The starting design was a 125-residue nanobody set against UPF0102 protein KC653_00345, from candidate phyla bacteria; the target sequence may represent one domain of it.

Target sequence: MKQELGRKGEQAAAAYLVREGFTVLAKNITIRAGEIDLLALAPCGTLVIVEVKTRASQRFGSSLESLSRKKQQSLKRTARILVKKMSWKRAWRIDLIGIDVMNHGRAQLRHIKNVELVH

Starting nanobody: QVQLQESGGGLVQPGGSLRLSCAASGLTFRISSMGWFRQAPGKEREFVAMIHLRIGLTDYADSVKGRFTISRDNGKNTVYLQMDSLKPEDTAVYYCAADTNGGSYSIKPESLNSWGQGTQVTVSS

Structure prediction before any mutation:
């Protein structure tokens, strides 16, 4: 079952992307190869696969701690398969959005563009 | 609520073709994806095909790839499953399913929240 914290984080990430001029194309894509949190089109026309990490944290930046090697490999493979299935021929990338939910329900968001994932 | 109505099932000889239709009604603006699952007697429901209505992403089970084609009607909330080169092992009840979770896409049955009543497809000599 998807957690309420994660759902709120994904909603916040989608709203942020729209405010930054992205077009959110799809959410929560599950294919055989794996799962993608958000799929968006950047203002420049680049296709962006977005991984969203949300944590209830006392420390700023904890949601941006490295993804496990296994998760990184899965994300990279799933993204490549998705792009191929869409027959996408233009530029694409993977971004990370980290959301730390602080006291009083306030959240801090960081957007790391074009993350380099392990092989 | 979203309601799904399948049609087009029936009896066909091996090598034959059928076209299934699934029409959606109700709160159809919520539908992001539609697809087909099937269940043979004594077996678990299995994924067949899925299409995302906005981005056109499609997926097929390996057992049907190259033989089945999912498509959608322009401007309507109807999806089709064209089934060619049918085999006896394709015999099953075929269910239409829809994802109404705001832009999502899943080939997992537990993630789909609207289901049709099913239509029987029988492939037999």
């Amino acid at each position: 079952m998807k957690q309420e914290l994660g759902r709120k984080g994904e909603q916040a990430a989608a709203a942020y992307l729209v405010r930054e001029g992205f077009t959110v194309l799809a959410k929560n894509i599950t294919i055989r190869a794996g799962e993608i949190d958000l799929l968006a089109l950047a203002p420049c026309g680049t296709l962006v696969i977005v991984e969203v990490k949300t944590r209830a944290s006392q420390r700023f930046g904890s949601s941006l701690e490295s993804l496990s090697r296994k998760k990184q490999q899965s994300l990279k493979r799933t993204a490549r398969i998705l792009v191929k299935k869409m027959s996408w021929k233009r530029a694409w990338r993977i971004d990370l959005i980290g959301i730390d939910v602080m006291n009083h329900g306030r959240a801090q968001l960081r957007h790391i563009k074009n993350v380099e994932l392990v092989h | 609520q979203v309601q799904l109505q399948e049609s087009g099932g029936g009896l066909v000889q091996p090598g034959g073709s059928l076209r299934l239709s699934c029409a959606a009604s109700g709160l159809t603006f919520r539908i992001s994806s539609m697809g087909w699952f099937r269940q043979a007697p004594g077996k678990e429901r299995e994924f067949v095909a899925m299409i995302h209505l906005r981005i056109g992403l499609t997926d097929y089970a390996d057992s049907v790839k190259g033989r089945f084609t999912i498509s959608r009607d322009n401007g309507k909330n109807t999806v089709y499953l064209q089934m060619d080169s049918l085999k006896p092992e394709d015999t099953a009840v075929y269910y239409c399913a829809a994802d109404t979770n705001g832009g999502s896409y899943s080939i997992k049955p537990e993630s789909l929240n609207s289901w049709g009543q099913g239509t029987q497809v029988t492939v037999s000599s």

Every structure and binding outcome described here came from computational prediction, not experiment. Residues are numbered sequentially along each chain, without an antibody numbering scheme.

The binder's CDR3 ran along the target from Lys27 to Arg32. Binder Gly103 paired backbones with target Lys27, and binder Tyr105 did so with target Asn28 and Thr30 while lying against Ile29 and Ile31. Binder Ile107 and Lys108 continued the contact, the lysine forming a salt bridge with target Glu35. CDR2 covered the target strand at Val24 to Ala26 and reached helical Leu82 and Lys85. Salt bridges also joined binder Asp59 to target Lys85 and the binder's framework Asp62 to target Arg32.

Each round altered the parent sequence, meaning the best design up to that point, and was compared with it.

## Round 1: K108R

With K108R in CDR3, predicted affinity was much lower. Binder Lys108 had rested against target Thr30 while pairing with Glu35, but the arginine variant could not be placed reliably. The charge was preserved, so the larger, flat guanidinium group may have fitted this spot poorly. The parent sequence was kept.

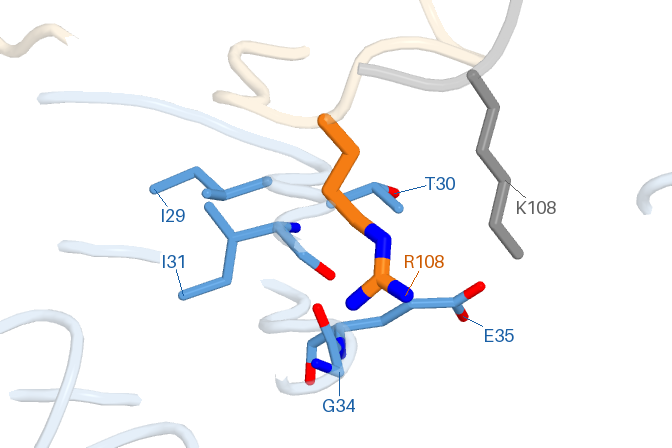
K108R laid onto the parent's pose near target Thr30 and Glu35, with the old side chain gray, the new one orange and target residues blue. Each close-up shows one of several predicted models, with close polar atoms joined by dashes; only those that persist from model to model count as bonds in the text.

## Round 2: H52F

The CDR2 replacement H52F was inferior by the score. Binder His52 had touched target Ala26, whereas phenylalanine met Ile31. Binder Tyr105 left Ile31 for Ala26, and its backbone bond moved from target Asn28 to Lys27. The larger, nonpolar ring seemed to compete with Tyr105 for the same surface, and His52 stayed.

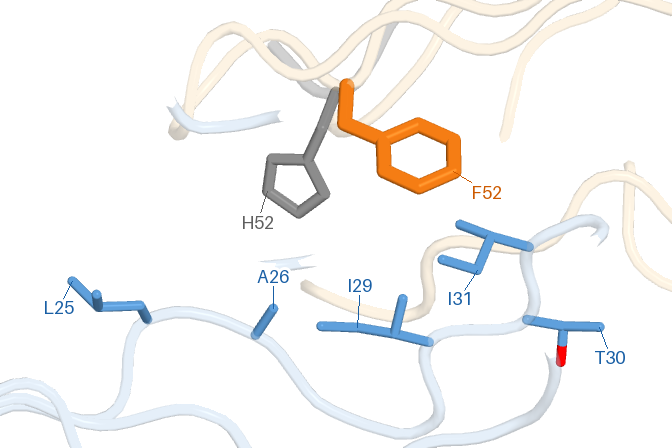
H52F with target Ala26, Ile29 and Ile31.

## Round 3: Y105F

After Y105F in CDR3, the modelled interface improved greatly. Phenylalanine kept the tyrosine's backbone bonds to target Asn28 and Thr30 and its contact with Ile29 and Ile31. Elsewhere, binder Asp59 gained a hydrogen bond to the backbone of target Arg32 and binder Ile107 settled against Thr30, although binder Lys65 came near the like-charged Arg32.

A ring without a hydroxyl plausibly suited the greasy isoleucine surface, since a buried polar group is costly unless it finds a partner. This variant became the parent sequence.

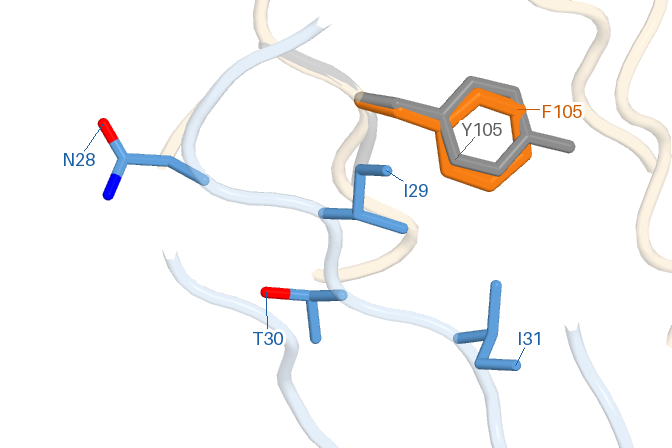
Y105F beside target Asn28, Ile29, Thr30 and Ile31.

## Round 4: I107V

I107V, further along CDR3, lowered predicted affinity. Valine retained the backbone bond to target Thr30 and contact with Thr30 and Ile31, but no longer reached Arg32. Binder Asp59 moved against that arginine and binder Lys65 moved away, yet these shifts apparently did not offset the shorter side chain. The replacement was not adopted.

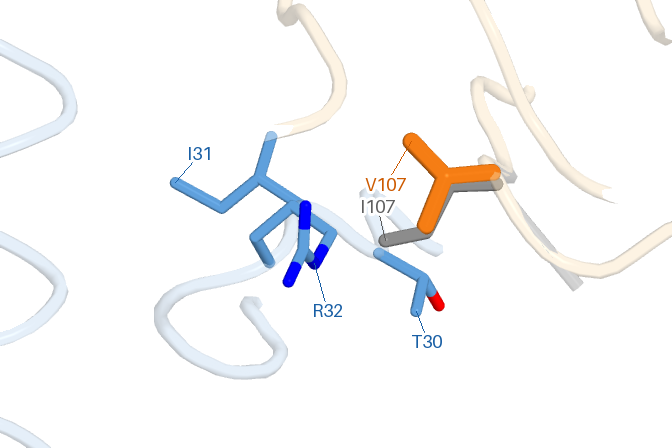
I107V next to target Thr30, Ile31 and Arg32.

## Round 5: F105M

The F105M variant was far inferior by the score. Binder Phe105 had covered target Ile29 and Ile31; with methionine, no dependable binding arrangement emerged. Methionine is also hydrophobic, which suggested that the ring's flat, rigid shape mattered as well. Phe105 remained.

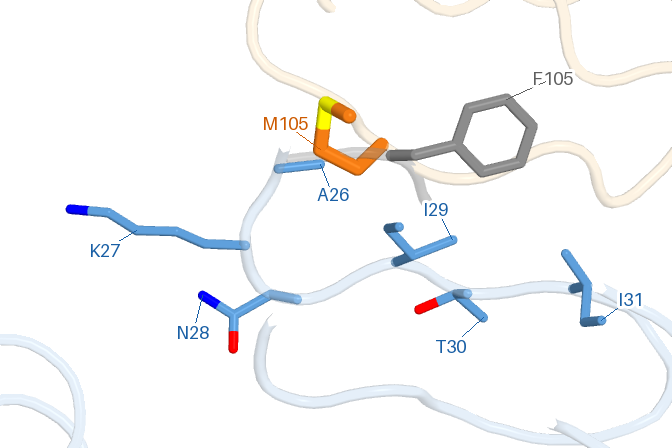
F105M with the target stretch from Ala26 to Ile31.

## Round 6: G102P/I107V

When G102P/I107V was introduced into CDR3, the modelled interface improved. Binder Pro102 only grazed target Lys27, as glycine had, and Val107 again fell short of Arg32. Binder Ser104 exchanged side-on contact with target Asn28 for a hydrogen bond to its backbone, while Phe105 lost its own bond there.

I107V alone had been unfavorable on the same parent, so the gain pointed to proline, at least alongside valine. It may have stiffened the loop in a shape suited to the target strand. Both replacements were carried forward.

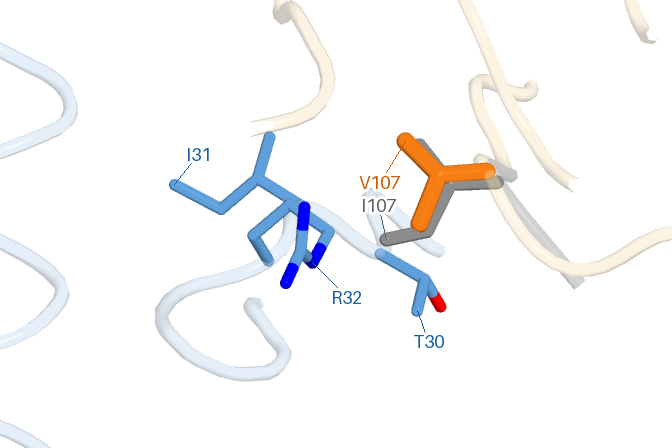
I107V from the G102P/I107V variant, with target Thr30, Ile31 and Arg32.

## Round 7: G103S

Predicted affinity was much lower for G103S. Binder Gly103 had paired its backbone with that of target Lys27, and the serine variant had no trustworthy pose. Glycine allows close approach and backbone angles that other residues resist, and either could have been needed here. The parent sequence stood.

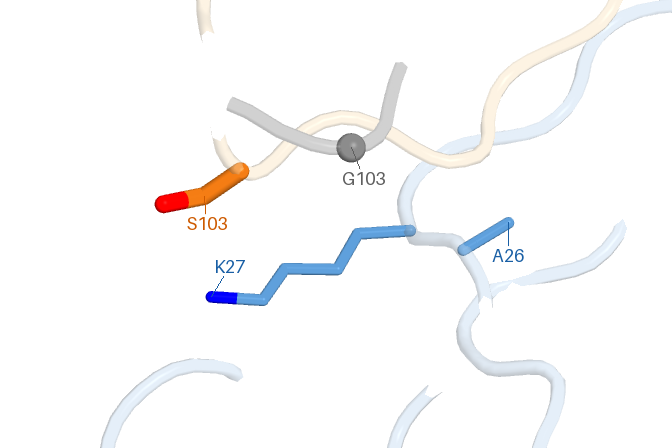
G103S laid onto the parent's pose beside target Ala26 and Lys27.

## Round 8: N101R

The CDR3 replacement N101R was superior by the score. Binder Asn101 had made no consistent contact, and arginine only brushed target Asn28. The hydrogen bond from binder Ser104 shifted from the backbone of target Asn28 to that of Lys27. A small loop adjustment may have helped, but the contacts did not clearly explain the gain. Arg101 entered the parent sequence.

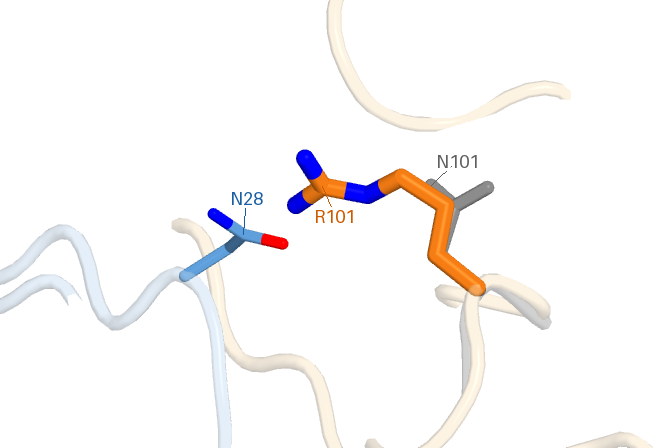
N101R near target Asn28.

## Round 9: S104T/F105L

With S104T/F105L, the modelled interface deteriorated sharply. Binder Ser104 had bonded to the backbone of target Lys27, and Phe105 had lain across Ile29, Thr30 and Ile31; the variant found no convincing placement. Loss of the ring would agree with round 5, but threonine's extra methyl could also have interfered. Neither replacement was kept.

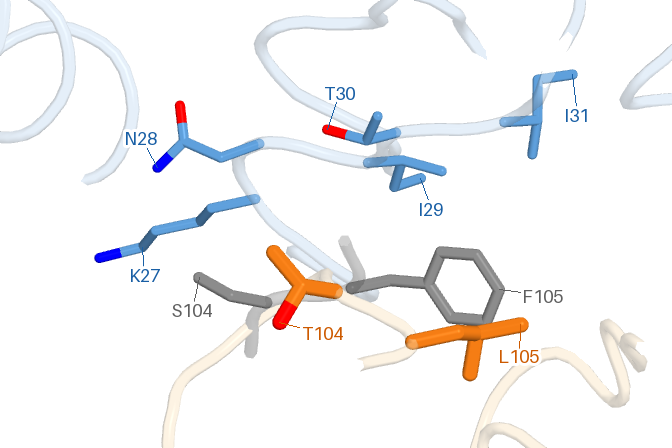
S104T/F105L along target Lys27 to Ile31.

## Round 10: S111A

S111A left predicted affinity essentially unchanged. Neither serine nor alanine at this CDR3 position made lasting contact with the target, so the hydroxyl appeared to contribute little. The parent sequence retained serine.

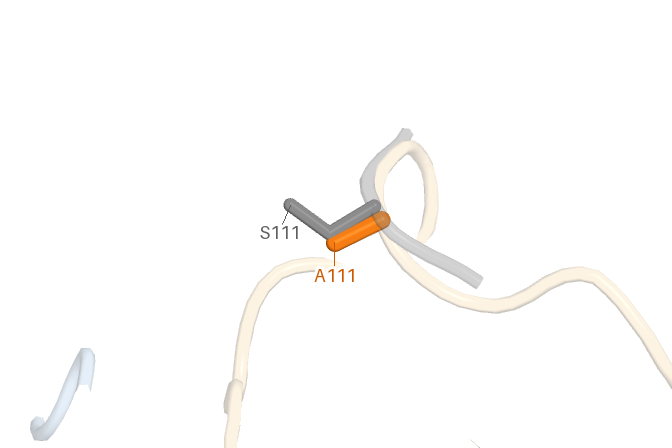
S111A, with no target residue close enough to be drawn.

## Round 11: G103N

By the score, G103N was far inferior. Asparagine lost the glycine's backbone pairing with target Lys27 and made no stable contact in its place. Binder Phe105 and Lys108 picked up target Ala26 and Ile31, respectively, while binder Phe47 lost its contact with Arg32 and Asp59 lost Ile31 and its bond to the Arg32 backbone. As with serine, adding a side chain here seemed to disturb the wider interface. Gly103 stayed.

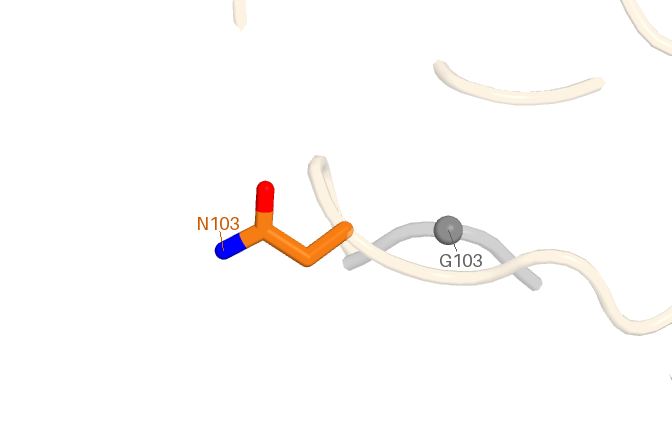
G103N with the old binder laid onto the new pose and no target residue close enough to be drawn.

## Round 12: I55L/S106L

For I55L/S106L, spanning CDR2 and CDR3, predicted affinity was much lower. Binder Ile55 had lightly touched target Leu25, Ala26, Leu39 and Met86, and Ser106 had skimmed Thr30. The variant's position on the target was uncertain. Altered branching at 55 or added bulk at 106 might have been responsible, but the two were not separated, and both were dropped.

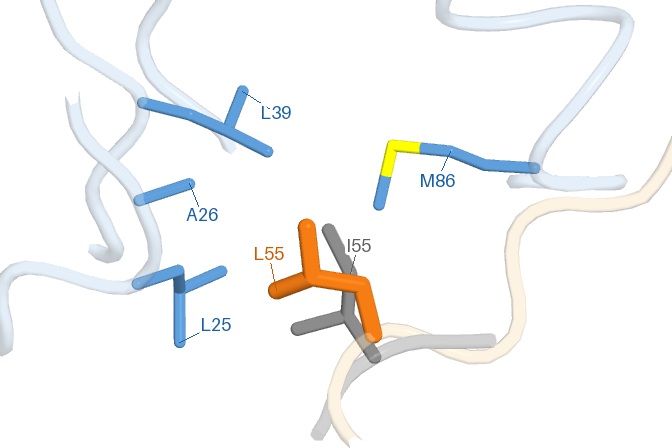
I55L from the I55L/S106L variant, with target Leu25, Ala26, Leu39 and Met86.

## Round 13: S106N/K108H

The modelled interface deteriorated severely with S106N/K108H, and no reliable complex was obtained. Binder Ser106 and Lys108 had both been beside target Thr30, with the lysine also pairing with Glu35. Histidine is shorter and mostly neutral, making it a doubtful salt-bridge partner, though the larger residue at 106 may have shared the blame. The parent sequence was unchanged.

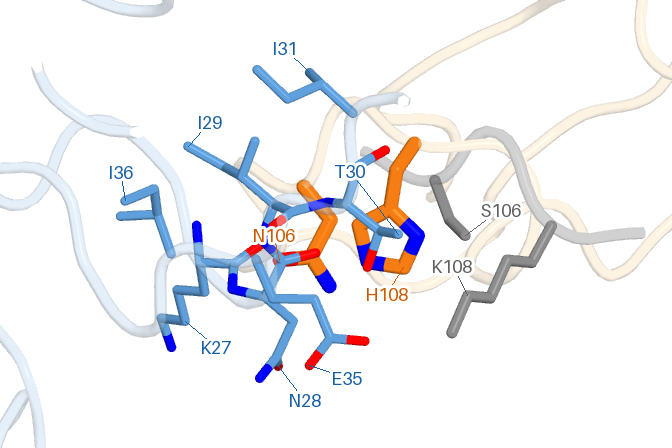
S106N/K108H laid onto the parent's pose near target Thr30, Ile31 and Glu35.

## Round 14: L57V

The CDR2 replacement L57V proved far inferior by the score. Binder Leu57 had leaned against Leu82 and Lys85 on the target helix, and the valine variant lacked a credible pose. Valine is shorter and branches nearer the backbone, so it probably could not reach that surface as well. Leu57 was retained.

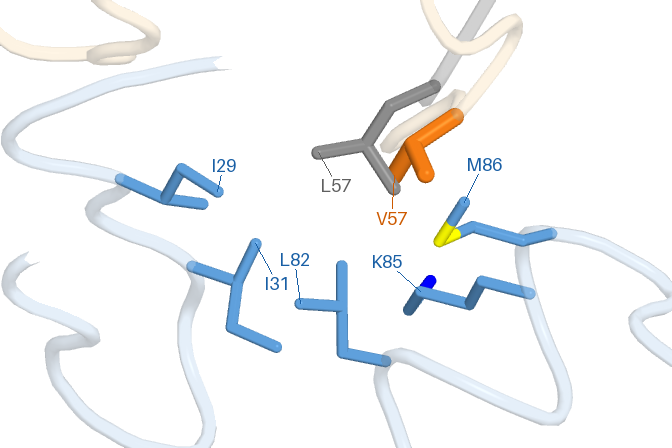
L57V facing target Leu82, Lys85 and Met86.

## Round 15: R54I

R54I, also in CDR2, gave much lower predicted affinity. Binder Arg54 had hydrogen-bonded to the backbone of target Val24, whereas the isoleucine variant could not be positioned with confidence. A hydrocarbon side chain cannot donate that bond, which likely left the target strand without a useful partner. Arg54 stayed.

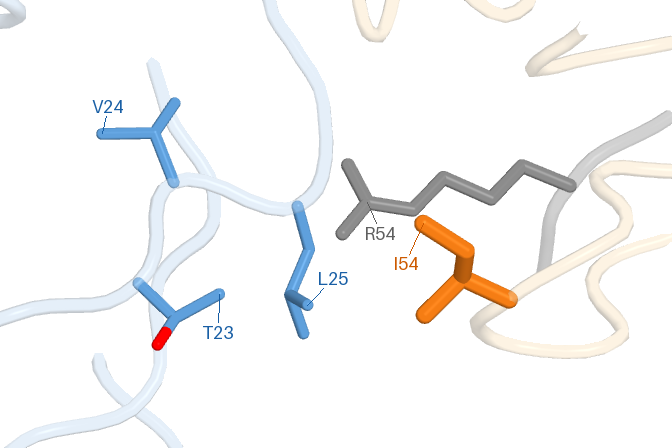
R54I beside target Thr23, Val24 and Leu25.

## Round 16: S104H

With S104H, the modelled interface deteriorated. Histidine lay against target Lys27 and Asn28 and hydrogen-bonded to Asn28, but gave up the serine's bond to the Lys27 backbone. The small hydroxyl seemed to serve this position better than a ring with broader contact, and Ser104 was kept.

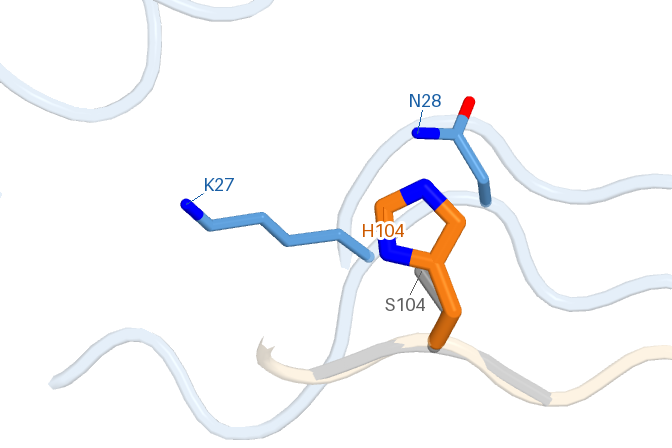
S104H with target Lys27 and Asn28.

## The final design

The best design was the one from round 8, carrying N101R/G102P/Y105F/I107V. It was far superior to the start by the score, and its interface was predicted with confidence.

Final nanobody: QVQLQESGGGLVQPGGSLRLSCAASGLTFRISSMGWFRQAPGKEREFVAMIHLRIGLTDYADSVKGRFTISRDNGKNTVYLQMDSLKPEDTAVYYCAADTRPGSFSVKPESLNSWGQGTQVTVSS

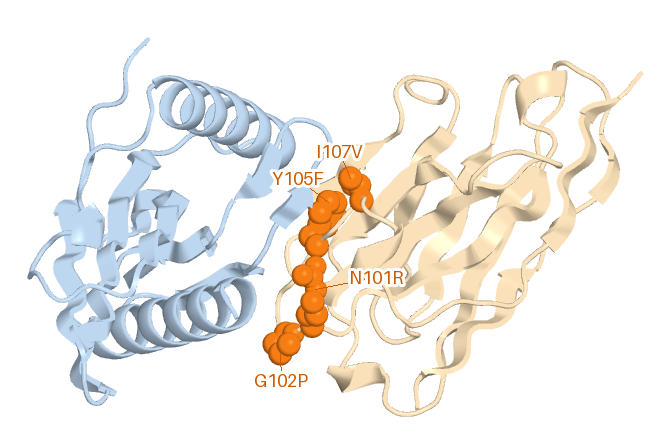
The whole final complex, with the target pale blue, the binder pale orange and side chains that differ from the start as orange spheres.

## What the target wanted

The predictions favored a CDR3 that followed the target backbone from Lys27 to Thr30. That meant glycine at binder position 103, a small hydrogen-bonding serine at 104, and phenylalanine at 105 over target Ile29 and Ile31. Position 107 supplied a backbone bond and a branched hydrophobic side chain, with valine favored only in company with Pro102. Lysine at 108 paired with target Glu35. Arg101 and Pro102 helped despite little direct contact, while position 111 tolerated alanine.

In CDR2, the predictions favored His52 against target Ala26, Arg54 bonding to the Val24 backbone, and Leu57 reaching Leu82 and Lys85. Binder Thr58 and Asp59 also held target Lys85, while Phe47, Asp59, Tyr60 and Asp62 surrounded target Arg32, though none of these was varied.

The replacements to avoid, by these predictions, were serine or asparagine at 103, histidine at 104, loss of the ring or return of the hydroxyl at 105, phenylalanine at 52, isoleucine at 54, valine at 57 and even arginine at 108. Larger residues at 106 were suspect but were tested only in pairs. Across this site, matching charge or hydrophobicity was often not enough, and the modelled interface appeared to depend on side-chain shape and reach as well.